# A helical minibinder on the strands of a yippee-like protein

The surface covered by this binder was a patch of strands and adjoining loops on protein yippee-like from Araneoidea. It offered aliphatic and aromatic side chains, along with several charged ones. The 80-residue minibinder faced it with helices 1 and 3.

Target sequence: MGVKCRENLGGKIIYRCDTCDTYLTHRGSLVSTRFTSGHGPAWLFFEVVNIYYGNAVYRNLVTGRHIVRYIYCKGCSTKLGWFYEMAFVNGQEYKEGCKILEVALIREETDDMPETPFGRHILTSV

Starting binder: NNQSPSEEKKEVKAGYKMHLKELIGEAKKLIKESGSPEAKELLKEMKQADKDGKAEAKTKELAHKLRKLQKEHKAALAAQ

Predicted complex (target, then binder):
Amino acid sequence: MGVKCRENLGGKIIYRCDTCDTYLTHRGSLVSTRFTSGHGPAWLFFEVVNIYYGNAVYRNLVTGRHIVRYIYCKGCSTKLGWFYEMAFVNGQEYKEGCKILEVALIREETDDMPETPFGRHILTSV
Amino acid sequence: NNQSPSEEKKEVKAGYKMHLKELIGEAKKLIKESGSPEAKELLKEMKQADKDGKAEAKTKELAHKLRKLQKEHKAALAAQ
Repeated sequence: MGVKCRENLGGKIIYRCDTCDTYLTHRGSLVSTRFTSGHGPAWLFFEVVNIYYGNAVYRNLVTGRHIVRYIYCKGCSTKLGWFYEMAFVNGQEYKEGCKILEVALIREETDDMPETPFGRHILTSV
Repeated sequence: NNQSPSEEKKEVKAGYKMHLKELIGEAKKLIKESGSPEAKELLKEMKQADKDGKAEAKTKELAHKLRKLQKEHKAALAAQ
């Protein structure tokens, strides 16, 4: 959790790793909710931070052949989903550069901090 | 274990090489259907990348170029 997981894309509706609360992404980065893994619903995001990548692997998915890399939470090493490095099938290129997060492994949070009458400097973690 | 990462690398390289050969076939088909000078030049690039063993480095770019030309040809046919 410390300094190695400090990237933050902002956003009002955010997604954290369900295991260690590391910030991963936000609603504005969501491309599609119509994906699935072998473990349930999966969502496609433009950008996910505070992750590290596994090796490139060749996969023959339902939508055709791809090169992907698993992605892991930097805070706890949970295997969160995968990154689409290359789509070999015409019409699937929109996924290239995007990341899948397995929905069961993330938690949605609204990042809403009320203002005080004297400014915003008062609200700290208590 | 070096063996597991080495095996994964072989599969990735083979996947790119196989796909480049498929793209070469598609480029030849596009040339036959359209006569496109751009497709002829792209085929030369594809064949050179295959000969040089550069499928992993080049296939993504070459695929995108081919898809663009295929879309242009499809659009031209729809306008007839």

All structures and outcomes here were computed predictions, and none was measured at the bench.

At the start, binder Val12, Tyr16 and His19 on helix 1 lay against nonpolar target side chains. Binder Glu22, together with Lys60, His64 and Arg67 on helix 3, supplied polar contacts. Each candidate carried swaps in the best binder so far, called the parent.

## Helix 1 and target Arg65

His19→Tyr/Glu22→Asp was predicted to weaken binding greatly. In the parent, His19 rested against target Phe88, and Glu22 formed a salt bridge with target Arg65. Tyrosine needs more room and aspartate has less reach, so either could have been responsible. The candidate could not be placed reliably on the target, leaving its new contacts unknown.

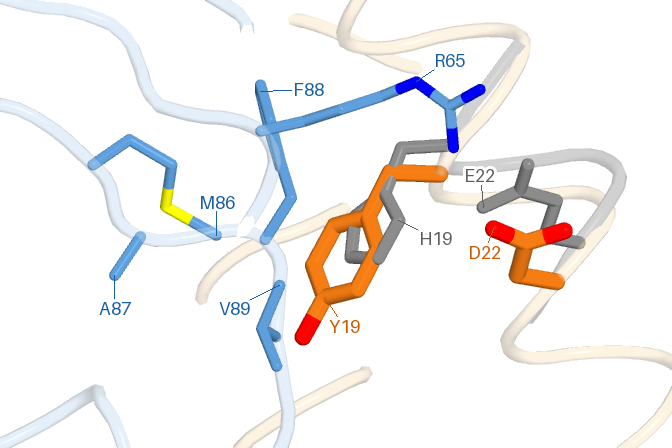
His19→Tyr/Glu22→Asp near target Arg65, Met86 and Phe88, with old side chains in gray, new ones in orange and target residues in blue. Dashes in these pictures mark polar contacts in a single prediction; the description keeps to bonds found in a majority of the models.

Val12→Ile/Glu22→Tyr scored far below the parent. Binder Val12 had nestled against target Ala56, Val57 and Ile67, and the candidate had no dependable binding mode. Isoleucine may have crowded that site, while tyrosine removed the charge facing target Arg65.

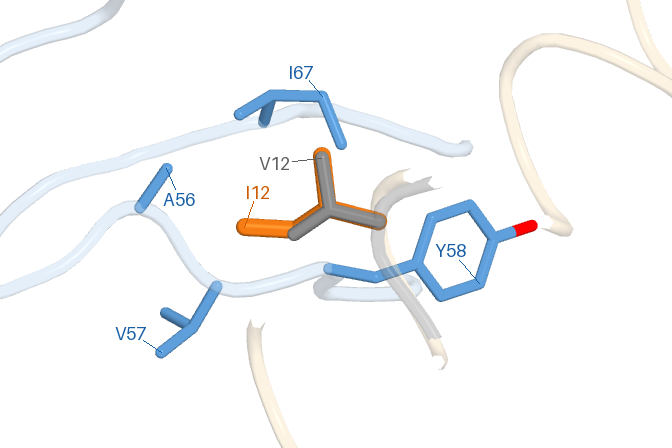
Val12→Ile, overlaid on the parent's pose, with target Ala56, Val57, Tyr58 and Ile67.

With Tyr16→Phe/Glu22→His, predicted binding was sharply reduced. Binder Tyr16 had covered target Ile67, Met86 and Phe88. Phenylalanine kept the ring, which casts suspicion on the loss of the acid at binder position 22. Without a trustworthy complex, however, a role for the missing hydroxyl could not be excluded.

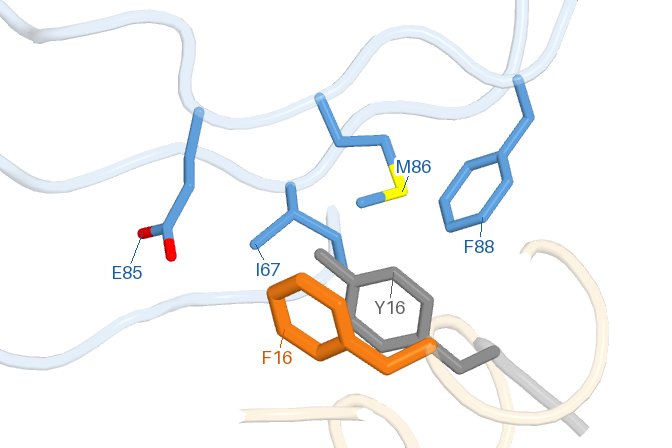
Tyr16→Phe beside target Ile67, Glu85, Met86 and Phe88.

## Nonpolar patches and their charged neighbours

The candidate Val12→Leu/Arg67→Leu was predicted to be very harmful. Binder Arg67, on helix 3, had leaned on target Asn90 and paired with target Glu93. Leucine cannot make that salt bridge, and at binder position 12 it is longer and branches differently from valine. Either change might explain why no clear placement emerged.

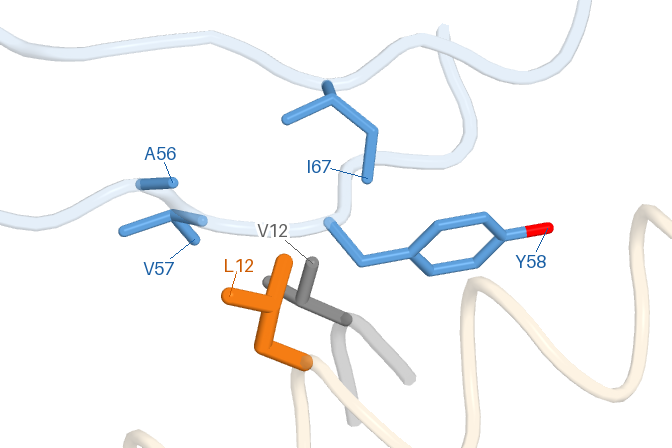
Val12→Leu among target Ala56, Val57, Tyr58 and Ile67.

Glu22→Asn/Lys60→Arg greatly reduced predicted binding. Binder Lys60 had hydrogen-bonded to the backbone of target Glu85 while lying against target Met86 and Glu96. Arginine kept the charge, but its broad tip may have suited that backbone poorly, and neutral asparagine could not preserve the salt bridge to target Arg65. The new arrangement remained uncertain.

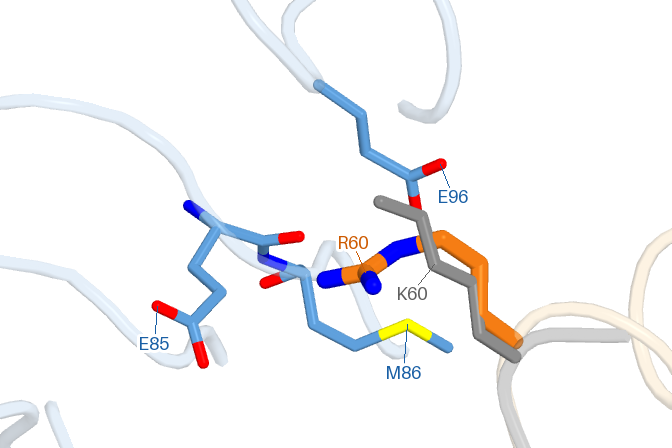
Lys60→Arg, overlaid on the parent's pose, with target Glu85, Met86 and Glu96.

For Glu11→Asp/Glu22→Leu, the prediction was much weaker binding, with no settled pose. Binder Glu11 had only grazed target Tyr58, so the likelier cause was a hydrocarbon replacing the acid opposite target Arg65. Binder Glu22 had not been changed alone, so this remained an inference.

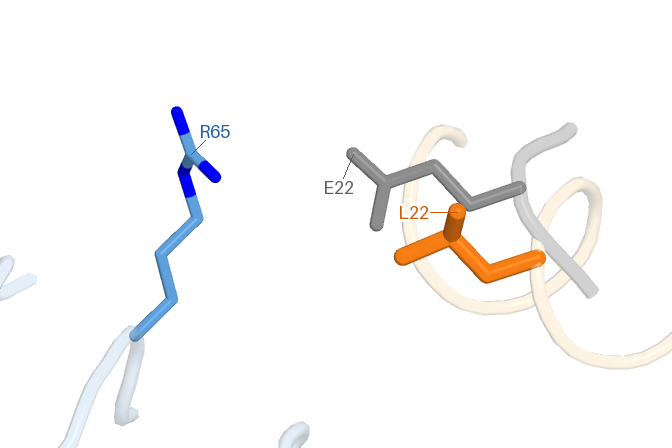
Glu22→Leu opposite target Arg65.

Val12→Leu/His64→Asp scored below the parent, though less steeply than the preceding candidates. Binder His64 had hydrogen-bonded to target Glu96, which an aspartate would be expected to repel. Leucine may also have fitted poorly in valine's place against target Val57 and Ile67. The modelled complex was too uncertain to tell.

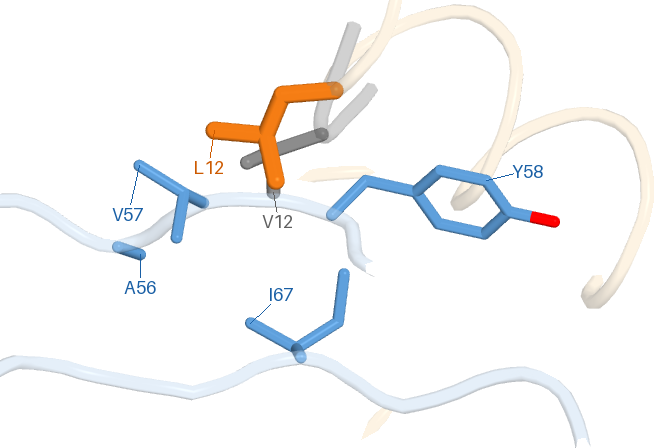
Val12→Leu with target Ala56, Val57, Tyr58 and Ile67.

Pro5→Gln/Tyr16→Asn/Met18→Tyr was predicted to weaken binding severely and gave no reliable pose. Of these helix 1 residues, only Tyr16 had made consistent contact. Exchanging its ring for a small amide plausibly uncovered target Ile67, Met86 and Phe88, although the other swaps may have contributed.

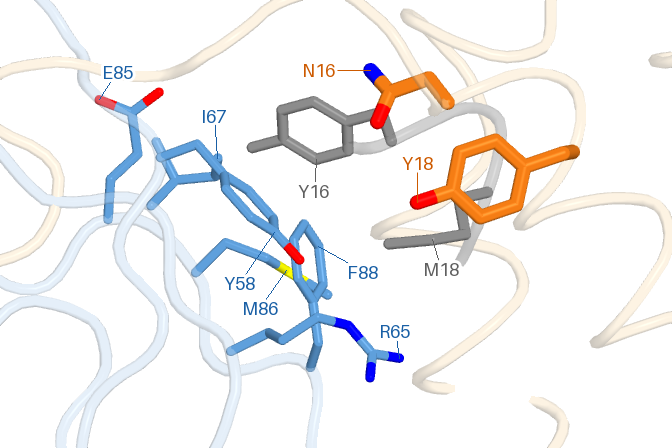
Tyr16→Asn/Met18→Tyr, overlaid on the parent's pose, near target Tyr58, Arg65, Ile67, Met86 and Phe88.

## Around target Val57, Tyr58 and Phe88

With Glu8→Gln/Thr59→Phe, predicted binding was improved. Binder Glu8 had brushed target Asn55 and Val57, whereas glutamine settled against Val57, perhaps because a neutral side chain is easier to place beside a hydrocarbon. On helix 3, Thr59 had scarcely reached target Met86, but phenylalanine engaged both Met86 and Phe88, a natural setting for an aromatic ring.

Elsewhere, binder His19 gained a hydrogen bond to target Tyr58 and packing against target Tyr58 and Arg65, while binder His64 lost its hydrogen bond to target Glu96. Neither swap could be credited alone, and both passed into the new parent.

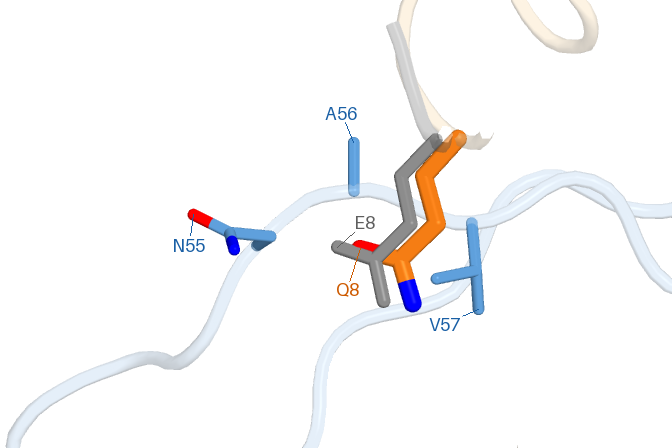
Glu8→Gln beside target Asn55, Ala56 and Val57.

Glu11→Gln/Gly15→Ala scored above that parent. Both helix 1 positions went from glancing contact to packing against target Tyr58, and binder Met18 joined them. Alanine offers a methyl group to the ring and favors a helix more than glycine does, while glutamine may sit beside a ring more comfortably than a charged glutamate. Both swaps were carried forward.

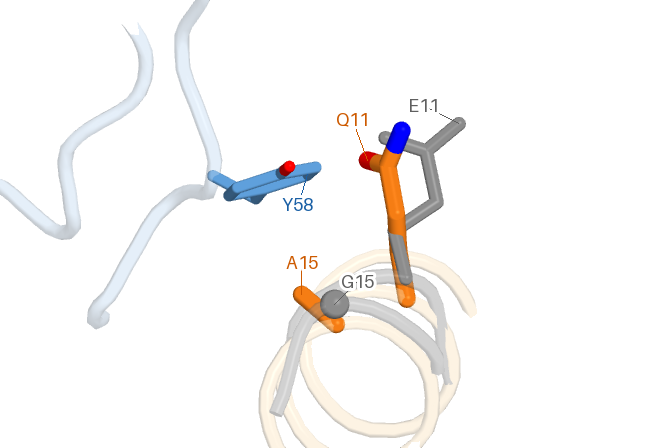
Glu11→Gln/Gly15→Ala around target Tyr58.

Predicted binding fell steeply with Val12→Ile/His19→Leu. Binder His19 had by then been touching target Tyr58, Arg65 and Phe88, and leucine could reproduce neither its flat ring nor its hydrogen bond to Tyr58. Extra bulk at binder position 12 was another possible cause, and no convincing complex was available to distinguish them.

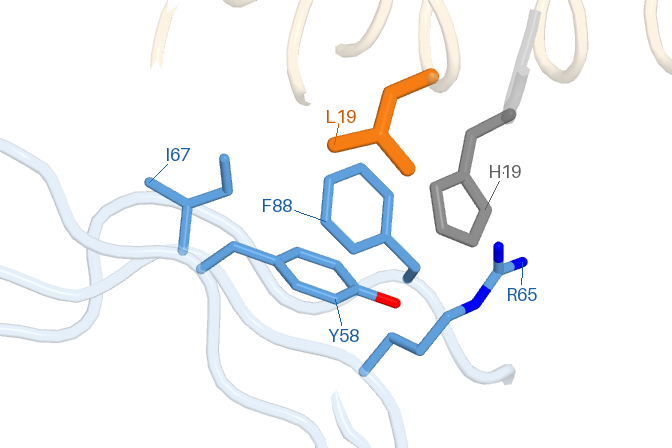
His19→Leu among target Tyr58, Arg65, Ile67 and Phe88.

Ala15→Met/Arg67→Val was predicted to be strongly harmful, and the binder's placement became uncertain. Methionine may have been too long for the space that alanine occupied against target Tyr58. Valine lacked both the reach and the charge that arginine had brought to target Asn90 and Glu93.

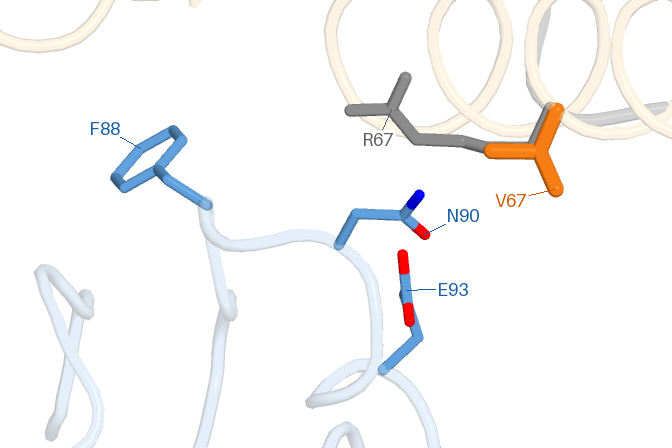
Arg67→Val, overlaid on the parent's pose, with target Phe88, Asn90 and Glu93.

The candidate His19→Lys/Phe59→Met/Arg67→Gly scored far below the parent. Flexible chains replaced the binder's His19 and Phe59 rings beside target Phe88, and glycine eliminated the salt bridge to target Glu93. Both helices probably lost support, though the new contacts could not be established.

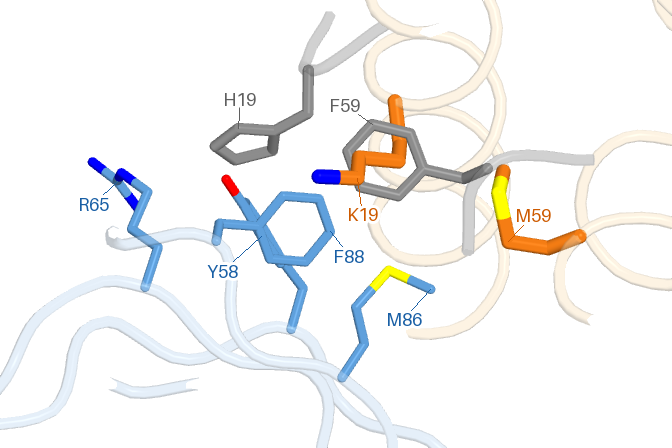
His19→Lys/Phe59→Met near target Tyr58, Arg65, Met86 and Phe88.

## Along binder helices 1 and 3

Gly25→Pro/Lys58→Val/Glu61→Pro was predicted to strengthen binding and became the parent. Position 25 on helix 1 and positions 58 and 61 on helix 3 made no lasting target contact before or after, and binder Met18 lost its packing against target Tyr58. The contacts did not explain the gain. Proline usually disrupts helices, so this result should not be generalized.

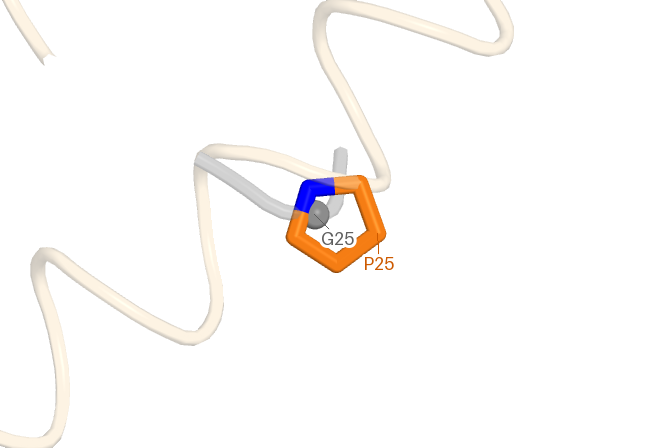
Gly25→Pro, with no target residue near enough to be drawn.

Gln11→Val/Ala15→Ser/Lys60→Leu reduced predicted binding drastically, leaving no well-defined pose. The helix 1 swaps put a shorter, branched side chain and a hydroxyl where glutamine and alanine had met target Tyr58, possibly disturbing that fit. Leucine might still have suited target Met86, but it could not donate lysine's hydrogen bond to the backbone of target Glu85.

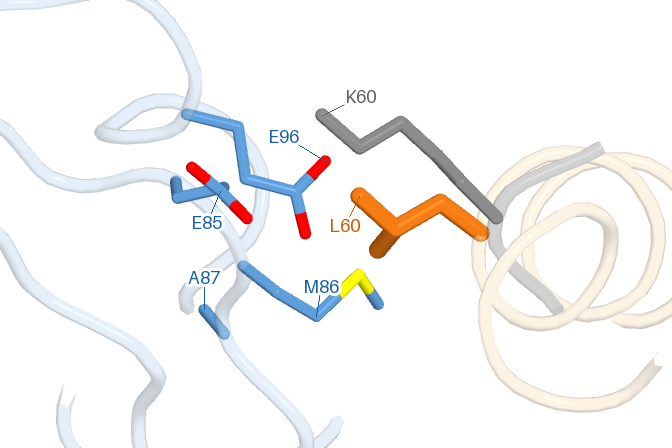
Lys60→Leu, overlaid on the parent's pose, with target Glu85, Met86, Ala87 and Glu96.

Tyr16→Ala/Arg67→Leu was predicted to bind far more weakly than the parent. Alanine removed the ring covering target Ile67, Met86 and Phe88, while leucine removed the charge paired with target Glu93. Either loss could account for the absence of a dependable pose.

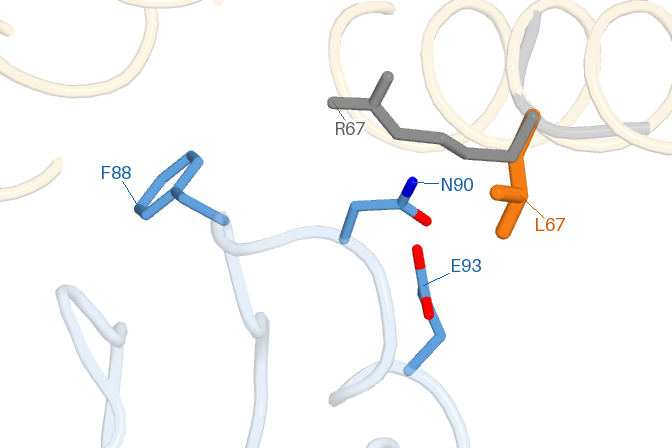
Arg67→Leu, overlaid on the parent's pose, with target Phe88, Asn90 and Glu93.

## The whole interface

The best design combined Glu8→Gln/Thr59→Phe, Glu11→Gln/Gly15→Ala and Gly25→Pro/Lys58→Val/Glu61→Pro. It scored far above the start, and its interface was predicted with confidence.

Final binder: NNQSPSEQKKQVKAAYKMHLKELIPEAKKLIKESGSPEAKELLKEMKQADKDGKAEAVFKPLAHKLRKLQKEHKAALAAQ

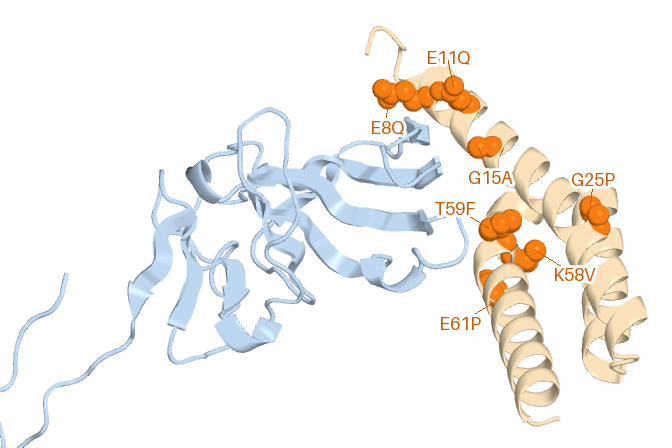
The final complex, with the target in pale blue, the binder in pale orange and side chains that differ from the start as orange spheres.

The predictions favored close packing over the target's strands. Aromatic binder residues Tyr16 and Phe59 covered target Met86 and Phe88, and compact Val12 fitted against target Ala56, Val57 and Ile67. The binder's neutral Gln8 met target Val57, while its Gln11, small Ala15 and hydrogen-bonding His19 gathered around target Tyr58.

On helix 3, the predictions favored polar partners: Lys60 for the backbone of target Glu85, Arg67 for target Glu93, and His64, whose hydrogen bond to target Glu96 was present again in the final model. Keeping binder Glu22 also looked prudent, although its salt bridge was not among the final contacts.

The predictions disfavored candidates that enlarged binder Val12 or Ala15, replaced Tyr16 or His19, or altered those polar partners. Because swaps always came in combination, these preferences for individual positions remained inferences.